A beta-barrel is awkward to grip from outside. Its strands have spent most of their backbone hydrogen bonds on one another, so a binder must work largely with side chains and loops. Here the target was a THAP4-like heme-binding beta-barrel domain-containing protein from Chrysomelidae, and the site mixed aromatic and aliphatic groups with small polar residues and a lysine-rich tail.

Target sequence: MASKTTKIADVVKPLSWLLGTWKSINACSVFPTMKEPVKYHELLTFSSIGDPFLIYNSLTWDEKNTKYMHVEGGHLRIMEDGCSVTLLTSQNFGICSVEDGKLENNSIQVDATIISHSKFCPKKVCGIRRCFCLNKEGKLEYKMCLQTEEVPLTEHLVVCYEKLNAKNKKKKC

Starting minibinder, 66 residues: MAPLTREERRFALNYYREQGNVHMEVIVIRAESDAPYDDEEIADARAFYAENGLEWTPELEAQLRS

The predicted pose of the binder on its target:
């Protein structure tokens, strides 16, 4: 059964509640510099190929399914203490980040400790905080706070997700 | 309740295909959606699997078509 075992590494087992593909049921972008809130769609995935980390992917797009928006990829790592976490990201707006924080129960908060910008990045990002929390209904709640040169660390993305099931292998036509 | 619609599935698949992200394309193909794959979608997914050395099975195709 080794070839059929999709076990995650033991060190990442405290993060098992994040594993899977999550579809936004509401997703809202807000910020003091925006004229009005913008609703969008997101597919968020935490996956594993057996290494001591989770692979992180976020794809967002507009409500009408016509334009990709913010896209991120990276890795979520947890220390052997079972609670110290690091999220490493790369995103299409030209930013890479190292974000450090803690896991408590089914909740993660990370704050960026390193943010690097490419030459084409249009705006300086000074701070990032992310909170992921599995609620009692089994939905994932996410809040991302953003700091710029003009705005202190302030709520920017607010999302609730439901987990997508894998297609049922037992279903017959 | 939130399975992927056919339109959302196509949009996500297109992004990861253009990115060359085989891992994520497989994940999206296997994710629950509210619309069965039609013949064109099956042909495209099969070609993707073959091109990347992934195993296409009758069981997978049956699941996608249901």
């Amino acid at each position: 059964m080794a070839s059929k075992t999709t076990k995650i590494a033991d060190v990442v087992k405290p993060l098992s509640w994040l594993l899977g593909t999550w579809k936004s049921i509401n997703a809202c972008s807000v910020f003091p510099t925006m004229k009005e809130p913008v609703k969008y769609h997101e597919l968020l995935t935490f996956s594993s190929i057996g290494d001591p980390f989770l692979i992180y992917n976020s794809l967002t797009w507009d409500e009408k399914n016509t334009k990709y928006m913010h896209v991120e990829g990276g890795h979520l790592r947890i220390m052997e203490d079972g609670c110290s976490v690091t999220l490493l990201t790369s995103q299409n707006f030209g930013i890479c980040s190292v974000e450090d924080g803690k896991l408590e129960n089914n909740s993660i908060q990370v704050d960026a400790t390193i943010i690097s910008h490419s030459k084409f990045c249009p705006k300086k990002v000074c701070g990032i905080r992310r909170c992921f929390c599995l609620n009692k209904e089994g939905k994932l709640e996410y809040k991302m706070c953003l700091q710029t040169e003009e705005v202190p660390l302030t709520e920017h993305l607010v999302v609730c997700y439901e987990k997508l099931n894998a297609k049922n292998k037992k279903k017959k036509c | 309740m939130a399975p992927l619609t056919r339109e959302e599935r196509r949009f996500a698949l297109n992004y990861y295909r253009e990115q060359g992200n085989v891992h994520m394309e497989v994940i999206v193909i296997r994710a629950e959606s509210d619309a069965p794959y039609d013949d064109e979608e099956i042909a495209d997914a099969r070609a993707f699997y073959a091109e990347n050395g992934l195993e296409w099975t009758p069981e997978l195709e049956a699941q996608l078509r249901s």

All structures and binding effects described here are model predictions, and experiments might show something different.

## Variant 1: M24P

M24P appeared to impair predicted binding to the target. In the parent, meaning the best design so far, Met24 of helix 2 lay against the target's strand residues Thr45 and Asn57. The variant could not be placed reliably on the barrel. Proline lacks both methionine's reach and a backbone amide hydrogen, so it probably sacrificed the packing and disturbed the helix as well. Met24 stayed.

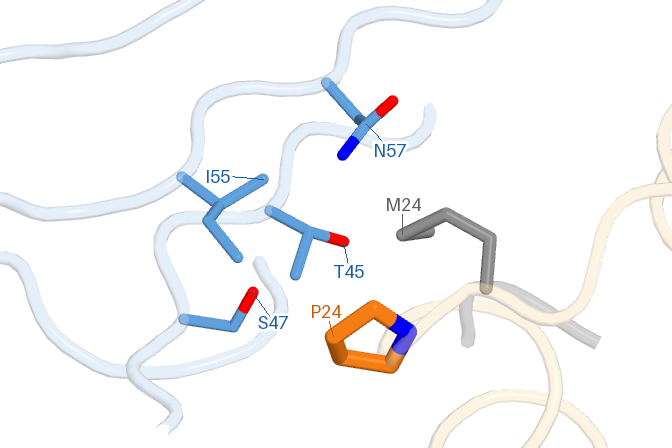
M24P laid onto the parent's pose near target Thr45, Ser47, Ile55 and Asn57, with the old side chain gray, the new one orange and target residues blue. In every panel, a dashed line is a polar contact in that particular model; the discussion ignores those that don't recur across predictions.

## Variant 2: R30E

Applied to the parent, R30E was computed to be binding-neutral. Arg30, in binder helix 2, made a main-chain hydrogen bond with the backbone of target Lys167, and glutamate did the same. That may explain why even a charge reversal was tolerated. A few contacts rearranged near the binder's termini, and the substitution was not kept.

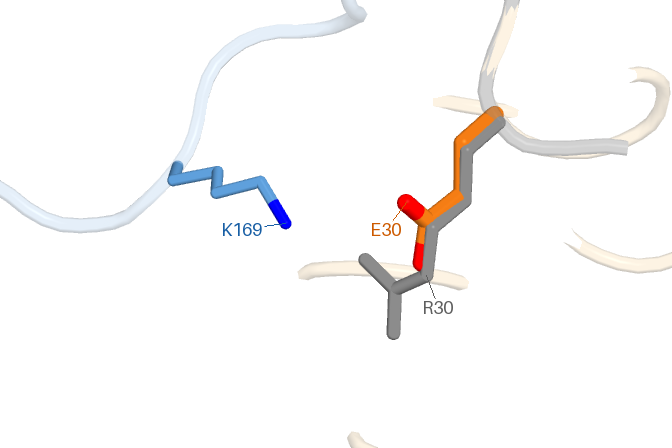
R30E, shown with target Lys169.

## Variant 3: N14L

In terms of predicted binding, N14L left the binder on par with the parent. Asn14 in helix 1 had hydrogen-bonded to target Tyr68, which leucine, having no polar side-chain atoms, only grazed. Elsewhere, binder Glu8 gained a hydrogen bond to target His41 while helix 2 exchanged several contacts. Either the original bond was worth little or these changes offset its loss. The parent was retained.

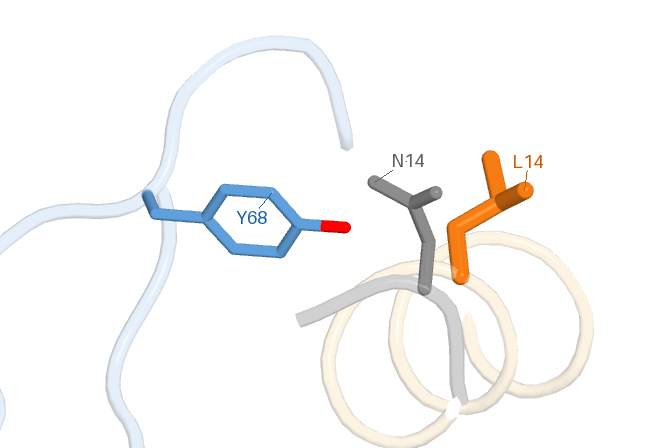
N14L beside target Tyr68.

## Variant 4: F11H/A31W

Consider F11H/A31W. Relative to the parent, its modelled affinity was lowered. Phe11 in helix 1 had nestled against target Trp61 and the stretch from Asn65 to Tyr68, while the binder's loop residue Ala31 just brushed target Leu164, Asn165 and Lys167. No convincing complex emerged for the variant. Histidine may have been too polar for the aromatic patch, or tryptophan too bulky beside the tail, but the effects could not be separated. Both were dropped.

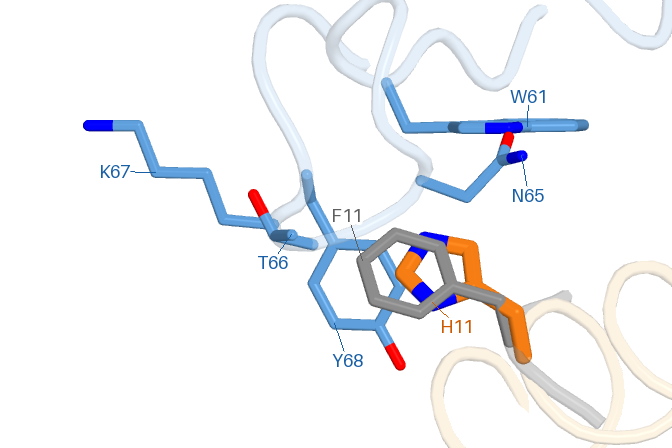
F11H with target Trp61, Asn65, Thr66, Lys67 and Tyr68.

## Variant 5: A62G

Introducing A62G gave no real shift in predicted binding. Neither alanine nor glycine at this helix 4 position made lasting contact with the target, although the neighbouring Gln63 now leaned on target Lys167. Glycine usually costs some helix stability, but no penalty was evident here. Alanine remained.

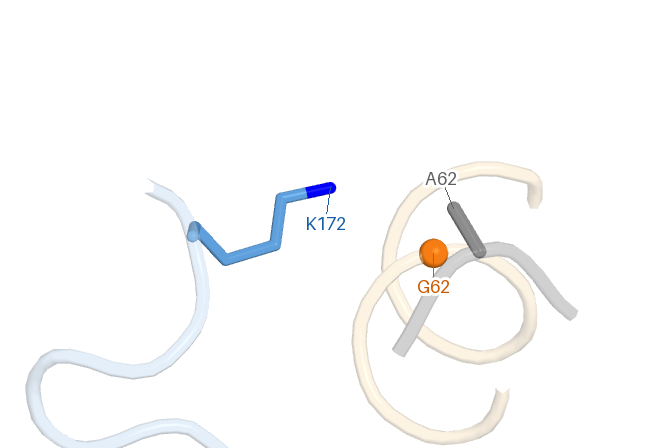
A62G, shown with target Lys172.

## Variant 6: F11I/R30N

When F11I/R30N went into the binder, computed affinity for the target rose. Ile11 gave up phenylalanine's contacts with target Thr66 and Lys67, but kept the packing against Trp61, Asn65 and Tyr68 and the backbone hydrogen bond to Tyr68. Binder Asn30 preserved the main-chain bond to target Lys167. Meanwhile, target Lys23 traded packing with binder Leu4 for a hydrogen bond to the backbone of Pro3.

A compact hydrophobe may fit the aromatic patch more comfortably than a third ring. The earlier tolerance at position 30 would suit that reading, though neither substitution was tested alone. This variant became the parent.

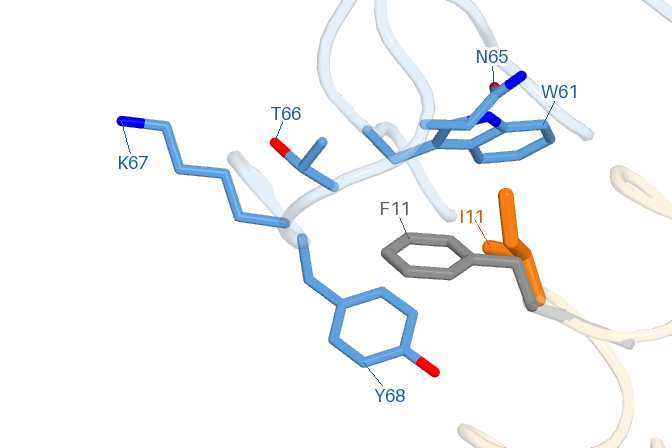
F11I with target Trp61, Asn65, Thr66, Lys67 and Tyr68.

## Variant 7: Y15F/E32S

Y15F/E32S appeared to weaken binding in the model. Tyr15 in helix 1 had rested on target Leu59, Tyr68 and Val71, with a backbone hydrogen bond to Tyr68. Glu32, in the loop after helix 2, had packed against target Asn165 and paired with its backbone. The variant had no dependable binding mode, so its contacts could not be read. The missing hydroxyl, the shorter uncharged loop residue or both could have been responsible, and the pair was discarded.

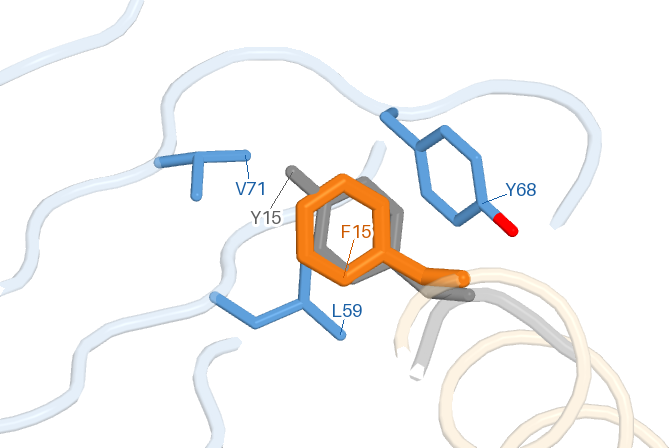
Y15F against target Leu59, Tyr68 and Val71.

## Variant 8: E32A

Applied alone to the parent, E32A disfavored predicted binding. Again the binder's placement became uncertain. Alanine could in principle still make the backbone bond to target Asn165, so the loss pointed to the glutamate side chain, perhaps its packing on Asn165 or its negative charge near the tail's lysines. It also suggested that E32S could have sufficed to spoil the previous variant. Glu32 stayed.

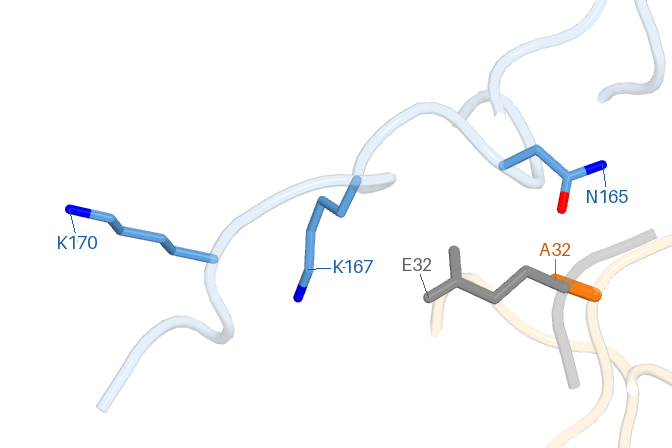
E32A with target Asn165, Lys167 and Lys170.

## Variant 9: P3L/I27L

In modelled binding, P3L/I27L made the binder inferior to the parent. Leu3, in the N-terminal loop, kept proline's backbone hydrogen bond to target Lys23. In helix 2, however, Ile27 had sat against target Thr45, whereas Leu27 only skimmed Thr45 and Ser47. Binder Gln63 also lost touch with target Asn168. Moving the side-chain branch outward by one carbon plausibly loosened the fit at position 27, although a cost from P3L could not be excluded. Neither was kept.

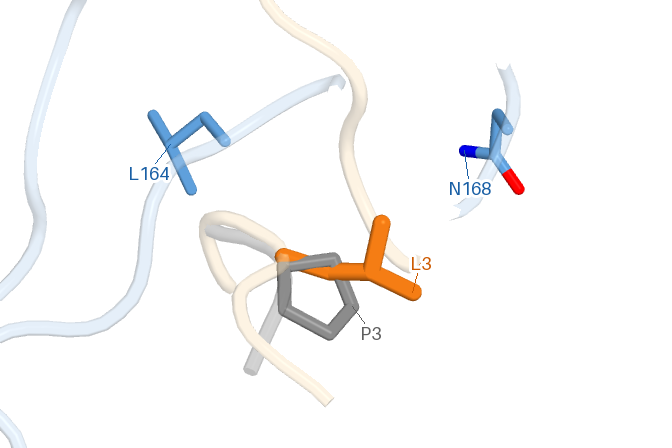
P3L, shown with target Leu164 and Asn168.

## Variant 10: A2V

Take A2V. Relative to the parent, expected affinity was neither raised nor lowered. Val2, in the N-terminal loop, retained alanine's backbone hydrogen bond to target Glu162 and added packing against Lys23 and Glu162. Binder His23 also reached target Ile55. Extra contact with flexible, charged side chains may simply have bought little, and the parent stood.

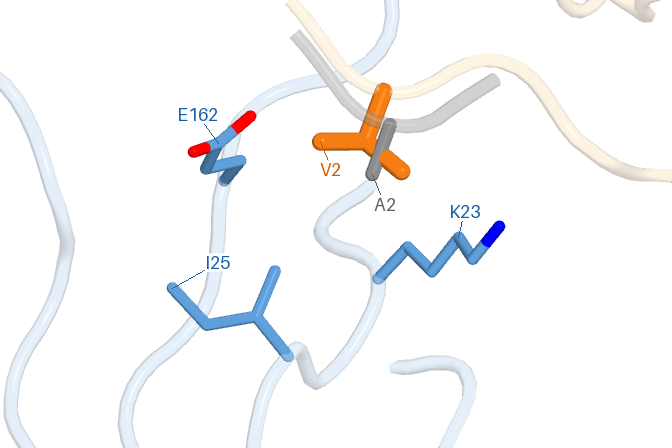
A2V with target Lys23, Ile25 and Glu162.

## Variant 11: E7N/Y15M

Introducing E7N/Y15M brought a decline in predicted binding. Both positions lay in helix 1, where Glu7 had packed against and hydrogen-bonded to target Asn65, and Tyr15 had covered target Leu59, Tyr68 and Val71. The variant found no well-defined position on the target and was set aside. Flexible methionine may be a poor replacement for a flat ring, but this substitution, like Y15F, came with a second change, so the case for tyrosine remained circumstantial.

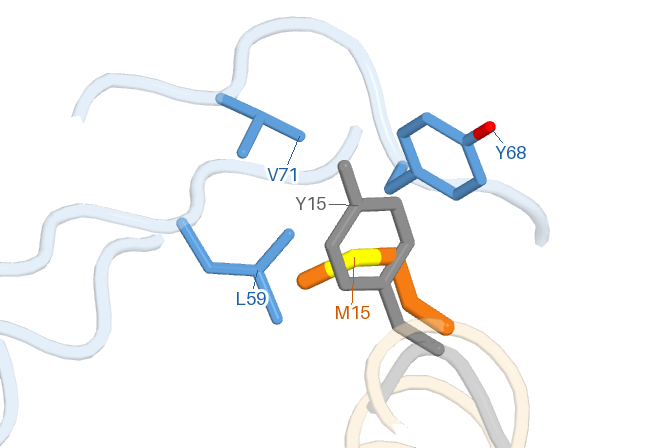
Y15M against target Leu59, Tyr68 and Val71.

## Variant 12: P3E

When P3E was put into the binder, predicted affinity rose sharply. Glu3 made the same backbone hydrogen bond to target Lys23 as proline had. Binder Asn14 picked up a hydrogen bond to target Tyr68, and Ala2 lost its backbone bond to target Glu162.

These modest exchanges did not explain so large an effect. An added carboxylate may have complemented the lysine-rich site at a distance. Merely freeing the loop from proline seemed a less likely cause, since the variant containing Leu3 had fared worse, albeit with a second substitution. The Glu3 design became the parent.

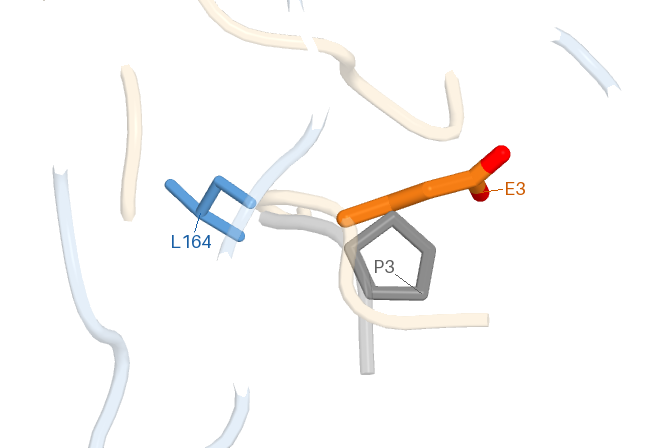
P3E, shown with target Leu164.

## Variant 13: A2V beside Glu3

On this parent, A2V appeared to have no effect on computed binding. Ala2 had been touching target Glu162 and Leu164; valine instead lay against Lys23 and Glu162 and restored the backbone bond to Glu162. Binder Leu4 gained packing on target Lys23, but the hydrogen bonds from binder Glu3 and Asn14 disappeared, as did Gln63's contact with target Asn168. Gains and losses presumably cancelled, and valine was not adopted.

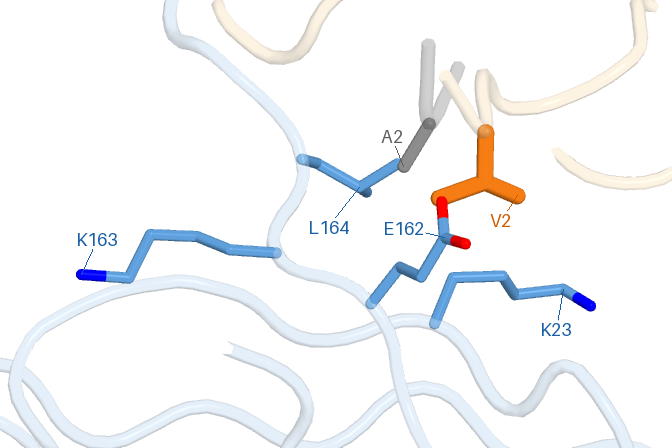
A2V with target Lys23, Glu162, Lys163 and Leu164.

## Variant 14: T5I/A62L

For binding the target, T5I/A62L was predicted to be inferior to the parent. The binder's loop residue Thr5 had only glanced off target Lys23, and Ile5 did no more at Asn65. Position 62 still had no persistent partner. The losses lay elsewhere, in hydrogen bonds from binder Glu3, Glu7 and Ile11 to target Lys23, Asn65 and Tyr68, respectively. Isoleucine may have nudged the start of helix 1, though its effect was not isolated. The pair was rejected.

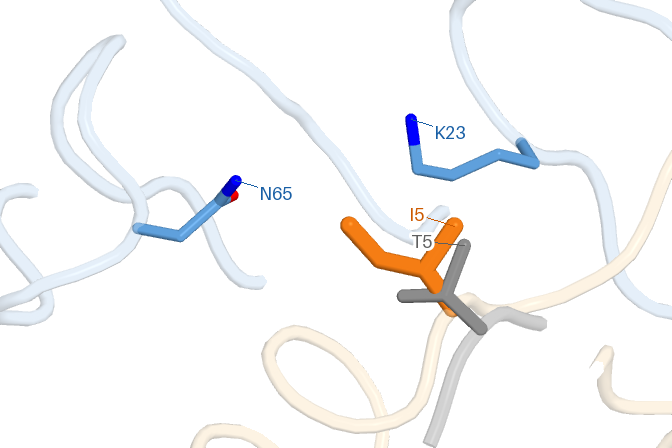
T5I with target Lys23 and Asn65.

## Variant 15: L4F/I11F

Consider L4F/I11F. Its computed affinity was lower than the parent's. Phe4, in the N-terminal loop, added target Lys23 to leucine's contact with Leu164, and Phe11 regained target Thr66 and Lys67. The whole binder shifted, however, picking up target His41 and Leu43 while losing hydrogen bonds to Asn65 and Ser47 and the packing of its Met24 on target Asn57. The larger rings may together have levered helix 2 out of its seat. Leu4 and Ile11 stayed.

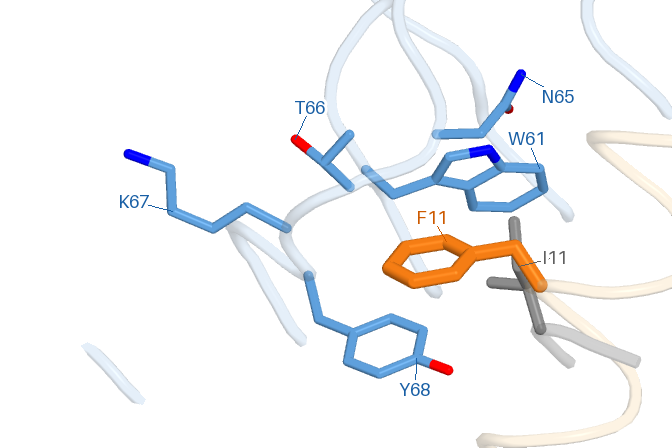
I11F with target Trp61, Asn65, Thr66, Lys67 and Tyr68.

## Variant 16: A2V/E7T

Introducing A2V/E7T gave an improvement in predicted binding. Val2 packed against target Lys23 and Glu162, where alanine had met Glu162 and Leu164. Thr7 stayed against target Asn65 without glutamate's hydrogen bond, and binder Glu3 lost its backbone bond to target Lys23.

Since A2V alone had been neutral on this same parent, the gain pointed to E7T, either by itself or in cooperation with valine. The contacts offered no clear reason, although a short side chain may cost less to immobilize than a long, well-solvated glutamate. Both substitutions were carried forward.

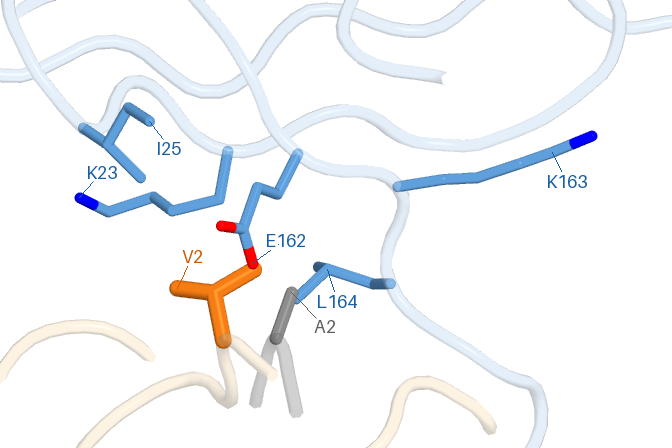
A2V with target Lys23, Ile25, Glu162, Lys163 and Leu164.

## The resulting interface

The best design overall carried A2V/P3E/E7T/F11I/R30N. It was predicted to bind far better than the starting design, and its interface was modelled with confidence.

Final sequence: MVELTRTERRIALNYYREQGNVHMEVIVINAESDAPYDDEEIADARAFYAENGLEWTPELEAQLRS

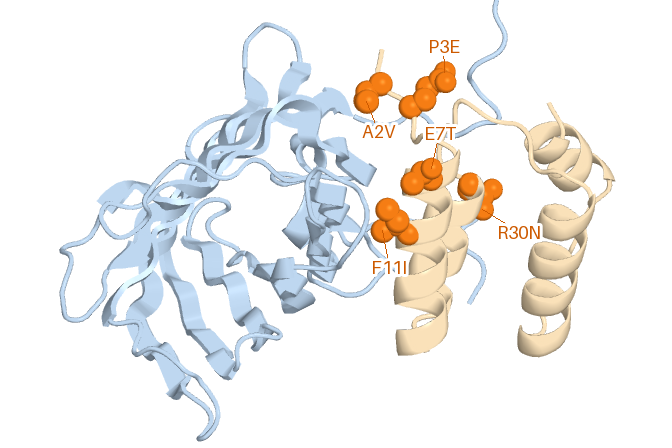
The whole final complex, with the target pale blue, the binder pale orange and side chains that differ from the start as orange spheres.

The predictions favored a binder whose first helix covered the target's Leu59, Trp61, Tyr68 and Val71 with well-fitted hydrophobic groups: a compact isoleucine at 11 and, on less direct evidence, tyrosine at 15. A short threonine at binder position 7 suited target Asn65, at least alongside Val2. On helix 2, the nonpolar Met24 and beta-branched Ile27 lay over target Thr45. Binder Glu8, salt-bridged to target Lys23, and binder His23, hydrogen-bonded to target Ser47, also belonged to the interface but were never varied.

Acidic side chains were favored at binder positions 3 and 32, the latter forming a salt bridge with target Lys170 in the final model. Negative charge did not help everywhere: position 30 bound through its backbone and gained nothing from glutamate. The predictions argued against proline within helix 2 and against trimming Glu32. More tentatively, because they came from paired substitutions, they also argued against histidine at 11, leucine at 27, isoleucine at 5, and bulky aromatics at 4, 11 or 31.